# Variants of a minibinder against a DUF192 domain-containing protein

The target is a DUF192 domain-containing protein from Xanthomonadales.

Target sequence: MRVGGIYRDDQCVVPCVWRAASWWERARGLLGRPALRQGEGLLIEPCASVHTFWMGYPIDLAFLDADDRVVRTCTGVLPWRARASRGACKTLELPVGALEALSLAPGDQCTWQAS

Starting binder sequence: HETRQERIARALKKFVAEDAGKLKLEELMSRIVNTIIAVAAEEGLVDVVIEKKAFLEVLREAERVMEENGSDPDDLRELRGLIRRLERMIAAEQ

In silico complex, binder last:
């Protein structure tokens, strides 16, 4: 997985974000791993739906469209849930509380850039 | 008279019976999630709670179908590991 940051208005808002091509790549790499820490994230592309099967902790989610605009946010998604958003083609997983701390909301444009 | 969870379970059991023996595990799991979301979307829902016991029944059926169809032994071993992990999670909630 490659690492980079998420940028909003040319400012890095999440400095340590891994990219994955599928949920299964995430699952194989992250089973039994600790929760994402503040300043960390996981970008899954292509992805319009997320599930939290076998996870041991809650997460925050942002769904992004092809123009990197946030179309939906979900805070505190518990294990054993599924979420989806029409129009999304990427998902950004963040530690719980990060959406609020960053004031990340629908309409914001957030672009991943490799470090 | 059929609940949403029963409709999800029925759709997944049908899919698993017809297709699980033909798929690699990664695609099987992706298709299971997409089936759940598709049933939820028919009812206007975008947020789905997954009942662990119902999901476990689906995985056990997938295991049986994969065994009967001679699926990749590595995939079958991985599926069995997922089943055991889910069983432990259910038992811990008792």
């Amino acid at each position: 997985m490659r690492v980079g940051g998420i940028y909003r208005d040319d400012q890095c808002v999440v400095p340590c974000v891994w990219r994955a091509a599928s949920w299964w790549e995430r699952a194989r790499g992250l089973l039994g791993r600790p929760a994402l820490r503040q300043g960390e994230g996981l970008l899954i592309e292509p992805c319009a739906s997320v599930h939290t099967f076998w996870m041991g902790y809650p997460i925050d989610l942002a769904f992004l469209d092809a123009d990197d605009r946030v179309v939906r946010t979900c805070t505190g998604v518990l294990p054993w849930r599924a979420r989806a958003s029409r129009g999304a083609c990427k998902t950004l997983e963040l530690p719980v509380g990060a959406l609020e701390a960053l004031s990340l909301a629908p309409g914001d444009q957030c672009t991943w850039q490799a470090s | 008279h059929e609940t949403r969870q029963e409709r999800i379970a029925r759709a997944l059991k049908k899919f698993v019976a017809e297709d699980a023996g033909k798929l690699k595990l990664e695609e099987l799991m992706s298709r299971i999630v997409n089936t759940i979301i598709a049933v939820a979307a028919e009812e206007g829902l975008v947020d789905v709670v997954i009942e662990k016991k119902a999901f476990l029944e689906v995985l056990r059926e997938a295991e049986r179908v994969m065994e009967e169809n001679g699926s990749d032994p590595d995939d079958l071993r991985e599926l069995r590991g997922l089943i055991r992990r889910l069983e432990r999670m259910i038992a811990a909630e008792q």

Nothing here was measured experimentally: the structures and the effects on binding are all computational predictions.

## Round 1

The binder first receives p.Ile37Met and p.Val46Thr. Ile37, in helix 2, rests against target Ala84, while the loop residue Val46 only grazes target Arg72, Ala82, Arg83 and Ala84. The predicted interface is better than that of the starting design, and this variant becomes the current lead.

Met37 now lies against target Ala82. Thr46 hydrogen-bonds to target Arg72 and pairs its backbone with that of target Ala84. Threonine keeps valine's shape but adds a hydroxyl, which plausibly suits a neighbouring arginine, although either substitution could be responsible.

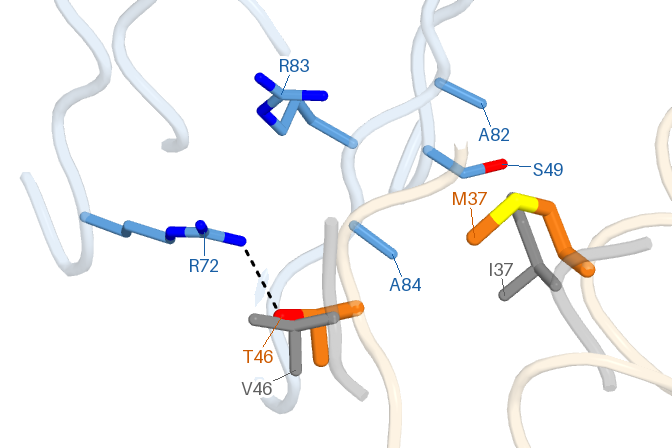
Binder p.Val46Thr and p.Ile37Met near target Arg72, Ala82 and Ala84, with old side chains in gray, new ones in orange and target residues in blue. Each close-up shows one of several predicted models, with close polar atoms joined by dashes; some don't hold up in repeat predictions, and the text doesn't count them.

## Round 2

Next is p.Ile50Val, in the binder's strand, where Ile50 contacts target Phe53 and Trp80 and shares a backbone hydrogen bond with the latter. Put simply, the binder is predicted to stick more tightly, so Val50 is carried forward.

Valine makes the same contacts, so they do not explain the gain. Perhaps the smaller side chain fits more comfortably beside the aromatic rings.

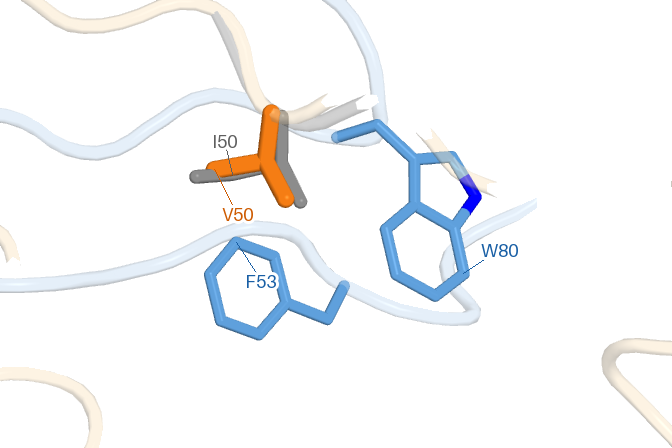
Binder p.Ile50Val beside target Phe53 and Trp80.

## Round 3

In binder helix 4, p.Leu82Val shortens a residue that touches target Trp24 and Trp54 and forms a backbone hydrogen bond with Trp54. Given this substitution, we would expect greatly diminished binding, and the current lead stands.

The variant has no reliable placement on the target. Valine is shorter and less favourable in a helix, so lost reach and a less stable helix are both reasonable guesses.

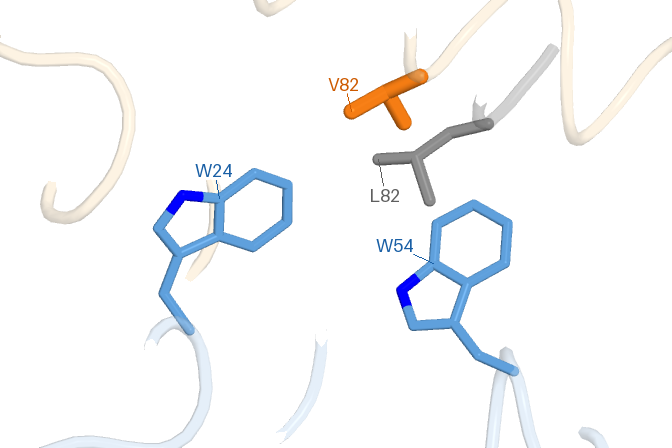
Binder p.Leu82Val with target Trp24 and Trp54.

## Round 4

This round combines p.Met29Ile and p.Asp47Tyr. Met29, in binder helix 2, lies against target Trp24 and Trp54, and Asp47, on the strand, forms salt bridges with target Arg72 and Arg83. Predicted binding moves sharply downward, and neither substitution is kept.

The complex is too uncertain for new contacts to be read. Tyrosine removes a negative charge that complements the arginines, and isoleucine is stiffer than methionine; either could do the damage.

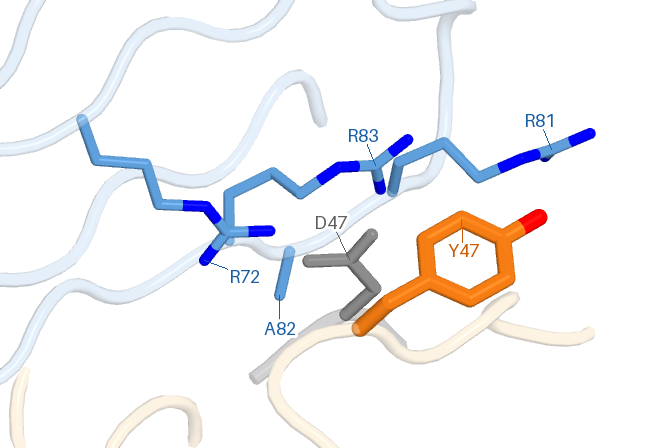
Binder p.Asp47Tyr with target Arg72, Arg81 and Arg83.

## Round 5

Here the binder takes p.Leu25Phe and p.Val50Leu. Leu25, in helix 2, touches target Trp24, and Val50 sits against target Phe53 and Trp80. The modelled interface is far worse than that of the current lead, which stays.

Leu50 preserves valine's contacts, but Phe25 finds no steady partner. Binder Glu26 also loses its hydrogen bond to target Ser22, while binder Leu59 and Glu78 part from target Trp54 and Trp24, respectively. Such scattered losses suggest that added bulk at one or both sites shifts the helices.

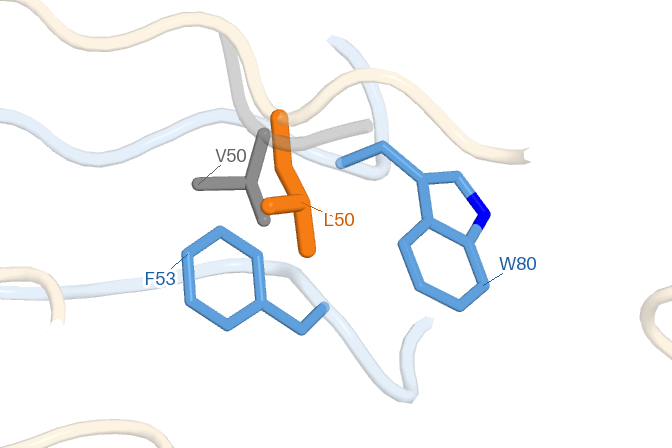
Binder p.Val50Leu beside target Phe53 and Trp80.

## Round 6

Two tryptophans enter the binder through p.Met37Trp and p.Leu86Trp. Met37 contacts target Ala82, and Leu86, in helix 4, contacts target Trp54 and Trp80. This variant is predicted to hold the target much less tightly and is set aside.

No dependable binding geometry emerges. An indole ring may be too large for one or both spaces, but the pair does not tell us which.

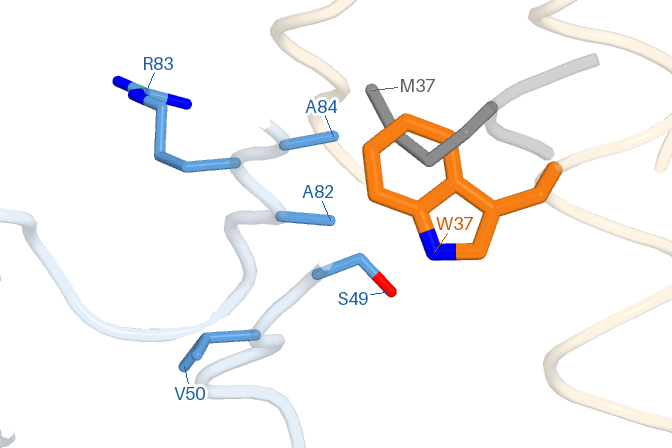
Binder p.Met37Trp near target Ser49, Ala82 and Ala84.

## Round 7

The substitutions are p.Thr46Val and p.Phe55Met. Binder Thr46 hydrogen-bonds to target Arg72 and Ala84, while Phe55, in helix 3, nestles among target Phe53, Trp54 and Trp80. With both changes, binding is expected to diminish, so the current lead is retained.

Val46 keeps the backbone bond to target Ala84 but loses the bond to Arg72. Met55 still touches target Phe53 and Trp80, though no longer Trp54. The missing hydroxyl and the missing ring may each contribute.

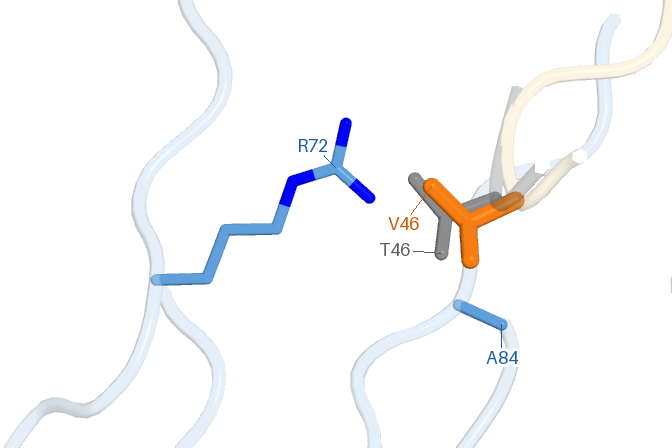
Binder p.Thr46Val with target Arg72 and Ala84.

## Round 8

In binder helix 3, p.Lys52Ile replaces a lysine lying against target Trp80. The direction of predicted binding is steeply downward, and Lys52 stays.

The variant cannot be positioned with confidence. Lysine can lay its long, flexible chain along an indole and bring its charge near the ring. A short, branched isoleucine probably cannot imitate that, despite being more hydrophobic.

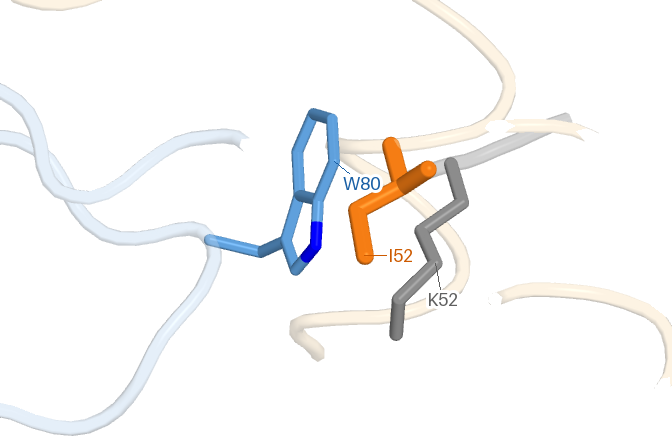
Binder p.Lys52Ile beside target Trp80, with the variant laid onto the earlier design's pose.

## Round 9

Now p.Thr46Val is paired with p.Val48Gly. Binder Thr46 bonds to target Arg72 and Ala84, and Val48, on the strand, pairs its backbone with target Ala82. The computed interface falls far short of the current lead's, and both changes are dropped.

There is no trustworthy pose to inspect. Glycine can still make backbone hydrogen bonds, but its flexibility may loosen the strand. The drop exceeds that of round 7, which also had Val46, pointing toward Gly48 without isolating it.

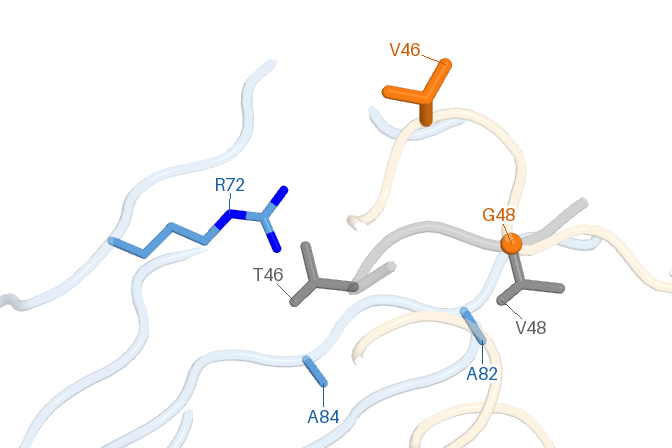
Binder p.Thr46Val and p.Val48Gly, laid onto the earlier design's pose, with target Arg72, Ala82 and Ala84.

## Round 10

Polar side chains arrive with p.Val33His and p.Met89Glu. Val33, in binder helix 2, touches target His51, and Met89, in helix 4, touches target Trp54 and Trp80. In short, the prediction is a tighter grip, and this becomes the current lead.

His33 hydrogen-bonds to target Ser49 and fits against target Ser49, Val50 and His51. Glu89 leaves target Trp54 but stays against Trp80 and hydrogen-bonds to it, presumably at the indole NH. Binder Glu78 loses touch with target Trp24. The new polar bonds may outweigh the lost packing, though the credit cannot be divided here.

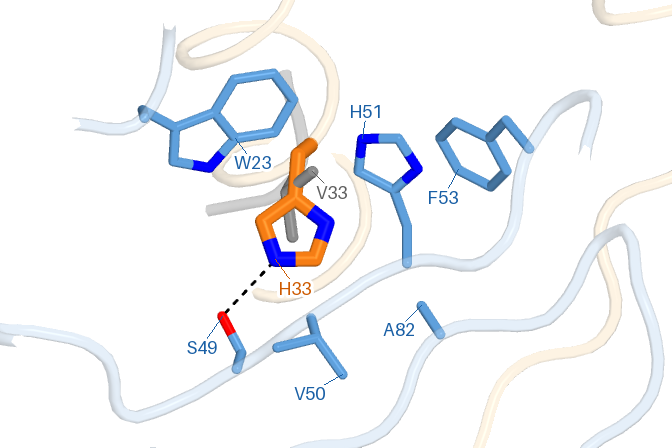
Binder p.Val33His with target Ser49, Val50, His51 and Phe53.

## Round 11

Two positive charges leave the binder with p.Lys52Leu and p.Arg85Val. Lys52 rests on target Trp80, while Arg85, in helix 4, lies against target Trp54 and hydrogen-bonds to its backbone. Given this pair, much weaker binding is expected, and the current lead is unchanged.

No convincing bound arrangement appears. The result fits the idea from round 8 that long, charged side chains suit these tryptophans, but losing Lys52 alone might account for it.

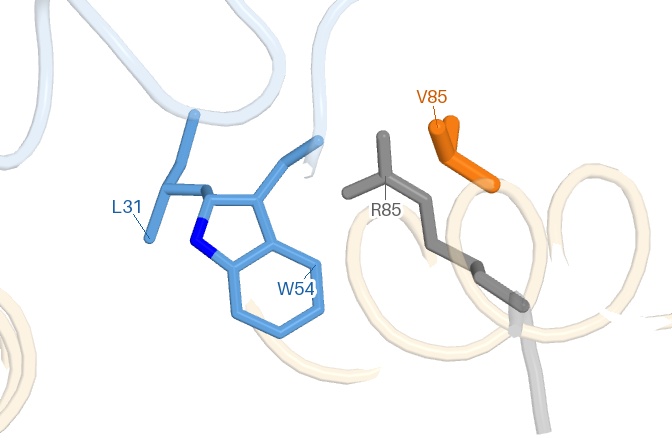
Binder p.Arg85Val near target Leu31 and Trp54.

## Round 12

On its own, p.Glu89Val replaces the binder glutamate that touches and hydrogen-bonds to target Trp80. Predicted binding goes down, so Glu89 remains.

Val89 only brushes that tryptophan, and binder Val50 also loses its packing against it. This single substitution shows that position 89 matters in the predictions, probably through glutamate's reach and its ability to accept a hydrogen bond.

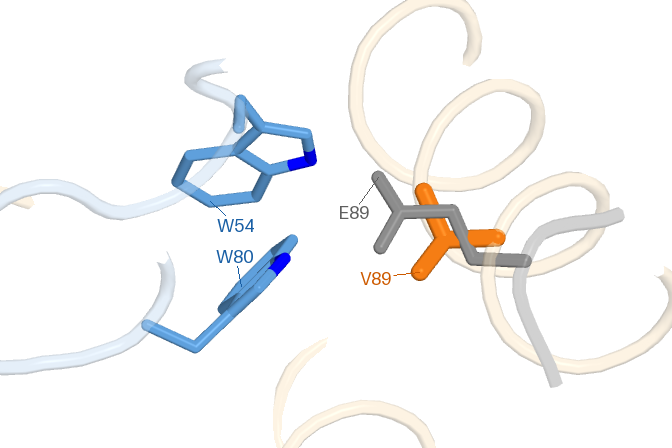
Binder p.Glu89Val with target Trp54 and Trp80.

## Round 13

This variant carries p.His33Val and p.Leu82Met. Binder His33 engages target Ser49, Val50 and His51, while Leu82 has packing and a backbone hydrogen bond with target Trp54. The predicted interface is worse than that of the current lead, and neither change is adopted.

Val33 touches target His51 and Phe53 but lacks the Ser49 bond. Met82 keeps leucine's contacts and adds target Trp24. Binder Met37 gains target Arg83 and Ala84, whereas binder Ile36 and Thr46 lose packing with target Phe53 and Ala84, respectively. The lost histidine bond is a plausible cause, though methionine may share the blame.

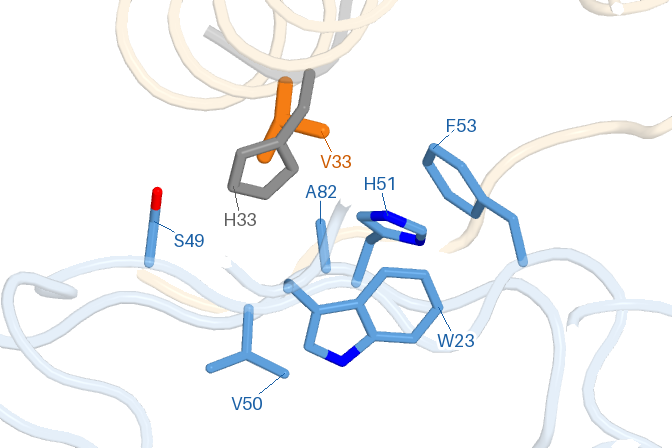
Binder p.His33Val with target Ser49, Val50, His51 and Phe53.

## Round 14

The next pair is p.Arg4Leu and p.Glu26Pro. Arg4, in binder helix 1, has no consistent target contact, and Glu26, early in helix 2, touches target Trp24. The binder is predicted to stick more tightly, and both substitutions enter the current lead.

Leu4 likewise has no steady partner, but Pro26 settles against target Leu30. Binder Met29 and Leu82 now reach that leucine too, and binder Ser30 meets target Arg26. Proline is often tolerated near the start of a helix and may encourage this hydrophobic cluster, although an indirect effect of Leu4 cannot be excluded.

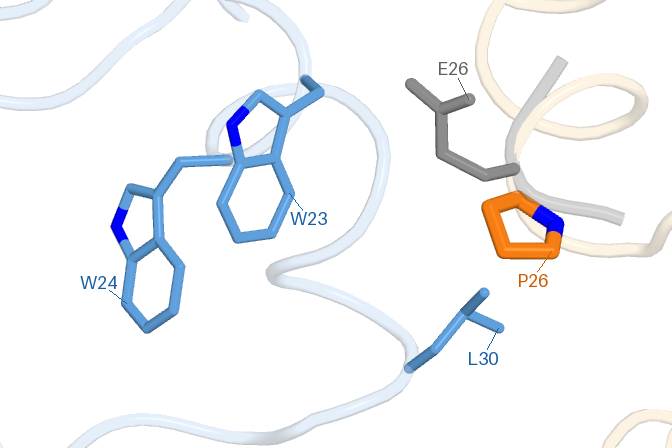
Binder p.Glu26Pro near target Trp23, Trp24 and Leu30.

## Round 15

Two starting residues return with p.Val50Ile and p.Glu89Met. Binder Val50 sits against target Phe53 and Trp80, and Glu89 hydrogen-bonds to the same tryptophan. We would expect diminished binding from this combination, so Val50 and Glu89 are kept.

Ile50 makes the same contacts as valine, while Met89 touches target Trp54 and Trp80 without the hydrogen bond. Rounds 2 and 12 suggest that both changes could cost something.

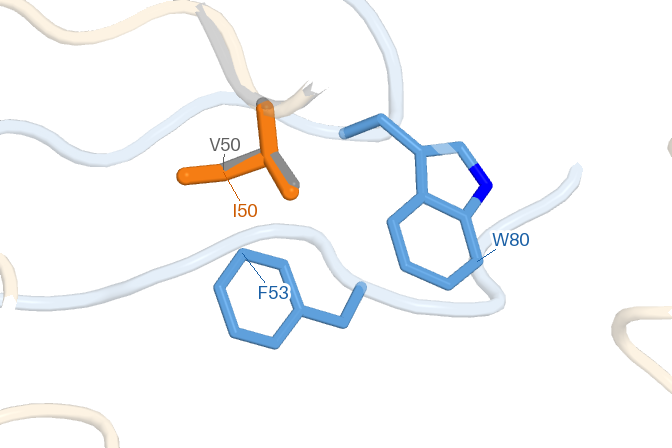
Binder p.Val50Ile beside target Phe53 and Trp80.

## Round 16

Here p.Ser30Ala accompanies p.Arg85Lys. Ser30, in binder helix 2, contacts target Arg26, and Arg85 leans on target Trp54. Predicted binding shows no clear movement either way, and the current lead holds.

Ala30 touches target Trp23 instead, and Lys85 stays against target Trp54. Lysine preserves the charge and much of the length of arginine, which may be why it is tolerated in this pair.

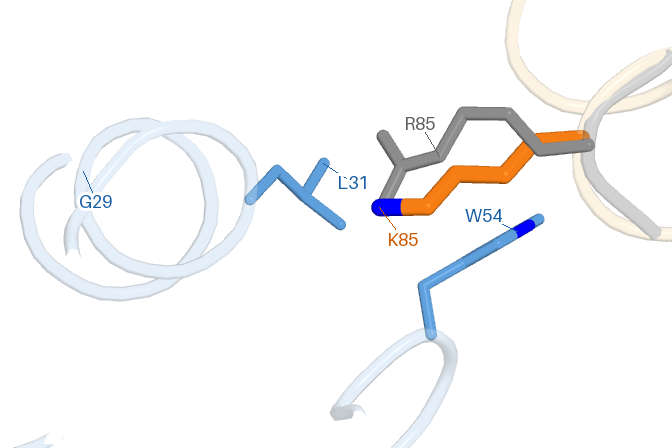
Binder p.Arg85Lys with target Gly29, Leu31 and Trp54.

## Round 17

The binder now takes p.Glu27Trp and p.Lys52Ser. Glu27, in helix 2, forms a salt bridge with target Arg26, and Lys52 lies on target Trp80. The modelled interface is much poorer than the current lead's, so the pair is discarded.

Trp27 reaches target Trp23 and Trp24 at the expense of the salt bridge, and Ser52 makes no lasting contact. Binder Met29, Ser30 and Val50 lose their packing with target Leu30, Arg26 and Trp80, respectively. The new aromatic contacts apparently cannot offset disruption in both regions.

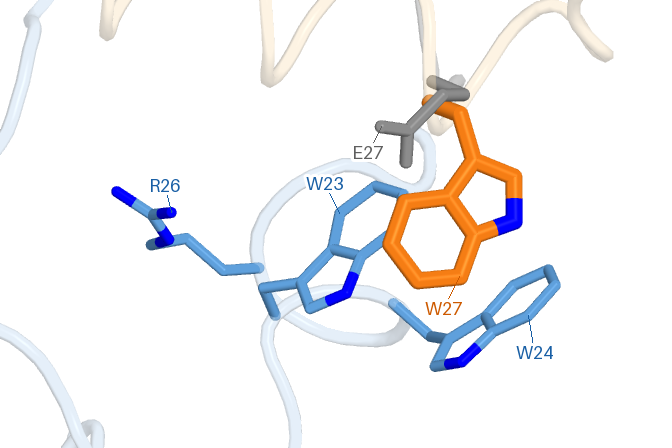
Binder p.Glu27Trp with target Trp23, Trp24 and Arg26.

## Round 18

In a binder loop, p.Gly44Asp changes a residue that only skims target Arg86. The variant is predicted to stick about as tightly as before, and Gly44 is retained.

Asp44 also makes only glancing contact with the arginine. No salt bridge appears, so an opposite charge placed nearby seems to offer little at this edge.

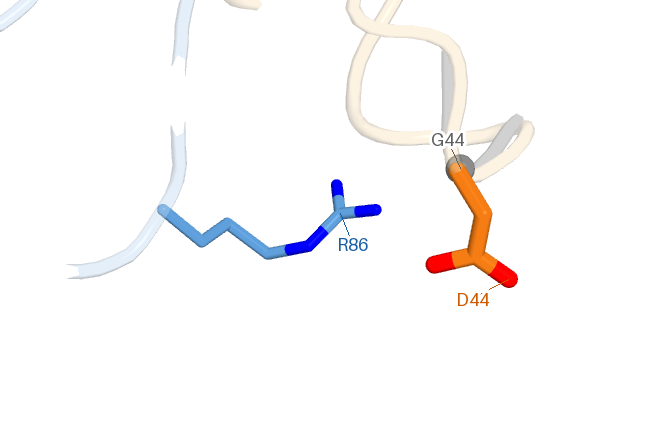
Binder p.Gly44Asp near target Arg86.

## Round 19

Both p.Asp47Leu and p.Val50Trp fall on the binder's strand. Asp47 pairs with target Arg72 and Arg83, and Val50 fits against target Phe53 and Trp80. Given these substitutions, binding is expected to be greatly reduced, and the current lead stays.

The binder's placement is uncertain, leaving only chemistry to go on. Leucine cannot form the salt bridges, and tryptophan may crowd a site where even isoleucine fares worse than valine.

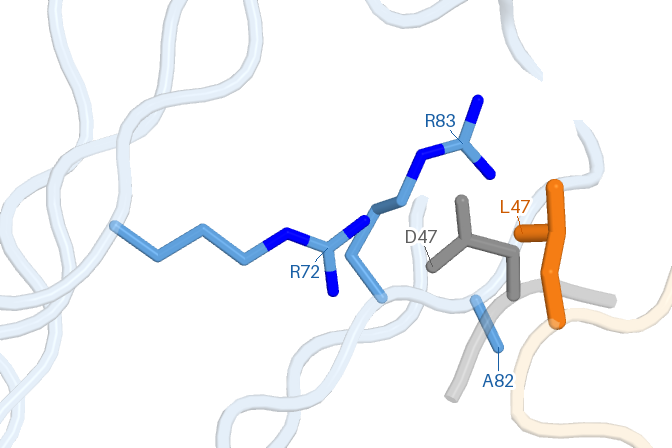
Binder p.Asp47Leu with target Arg72, Ala82 and Arg83.

## The overall best design

The best design is the lead from round 14, predicted to bind far better than the start. It carries p.Arg4Leu, p.Glu26Pro, p.Val33His, p.Ile37Met, p.Val46Thr, p.Ile50Val and p.Met89Glu, and its interface is modelled with confidence.

Final binder sequence: HETLQERIARALKKFVAEDAGKLKLPELMSRIHNTIMAVAAEEGLTDVVVEKKAFLEVLREAERVMEENGSDPDDLRELRGLIRRLEREIAAEQ

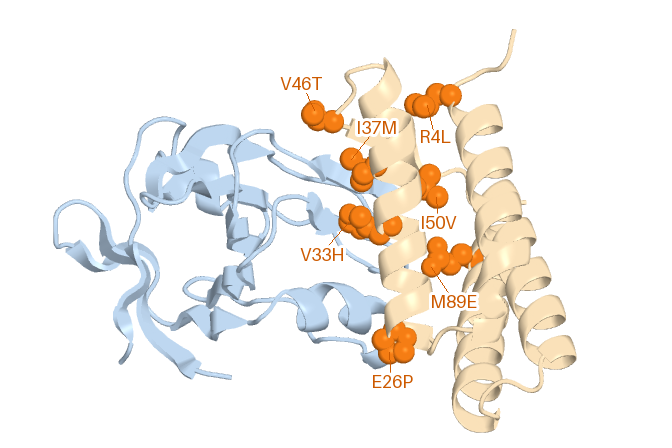
The whole final complex, with the target in pale blue, the binder in pale orange and side chains that differ from the start as orange spheres.

## What this target wants from a binder

The predictions favor close packing around target Phe53, Trp54 and Trp80, supplied by binder Ile36, Val50, Lys52, Phe55, Leu59, Leu82, Arg85, Leu86 and Glu89. Single substitutions give the firmest guidance: compact valine at 50, long lysine at 52, leucine at 82 and hydrogen-bonding glutamate at 89. Lysine appears acceptable at 85.

They also favor backbone pairing of binder residues 46, 48 and 50 with target Ala84, Ala82 and Trp80. Paired substitutions support, less directly, a binder hydroxyl at 46 and a carboxylate at 47 facing the target's arginines, histidine at 33 for target Ser49, and proline at 26 in a hydrophobic cluster around target Leu30.

The predictions disfavor short, branched replacements at binder positions 52, 82 and 89. With the caution that these came in pairs, they also argue against glycine in the strand, removing the acids at 27 or 47, and placing bulky aromatics at 25, 37, 50 or 86.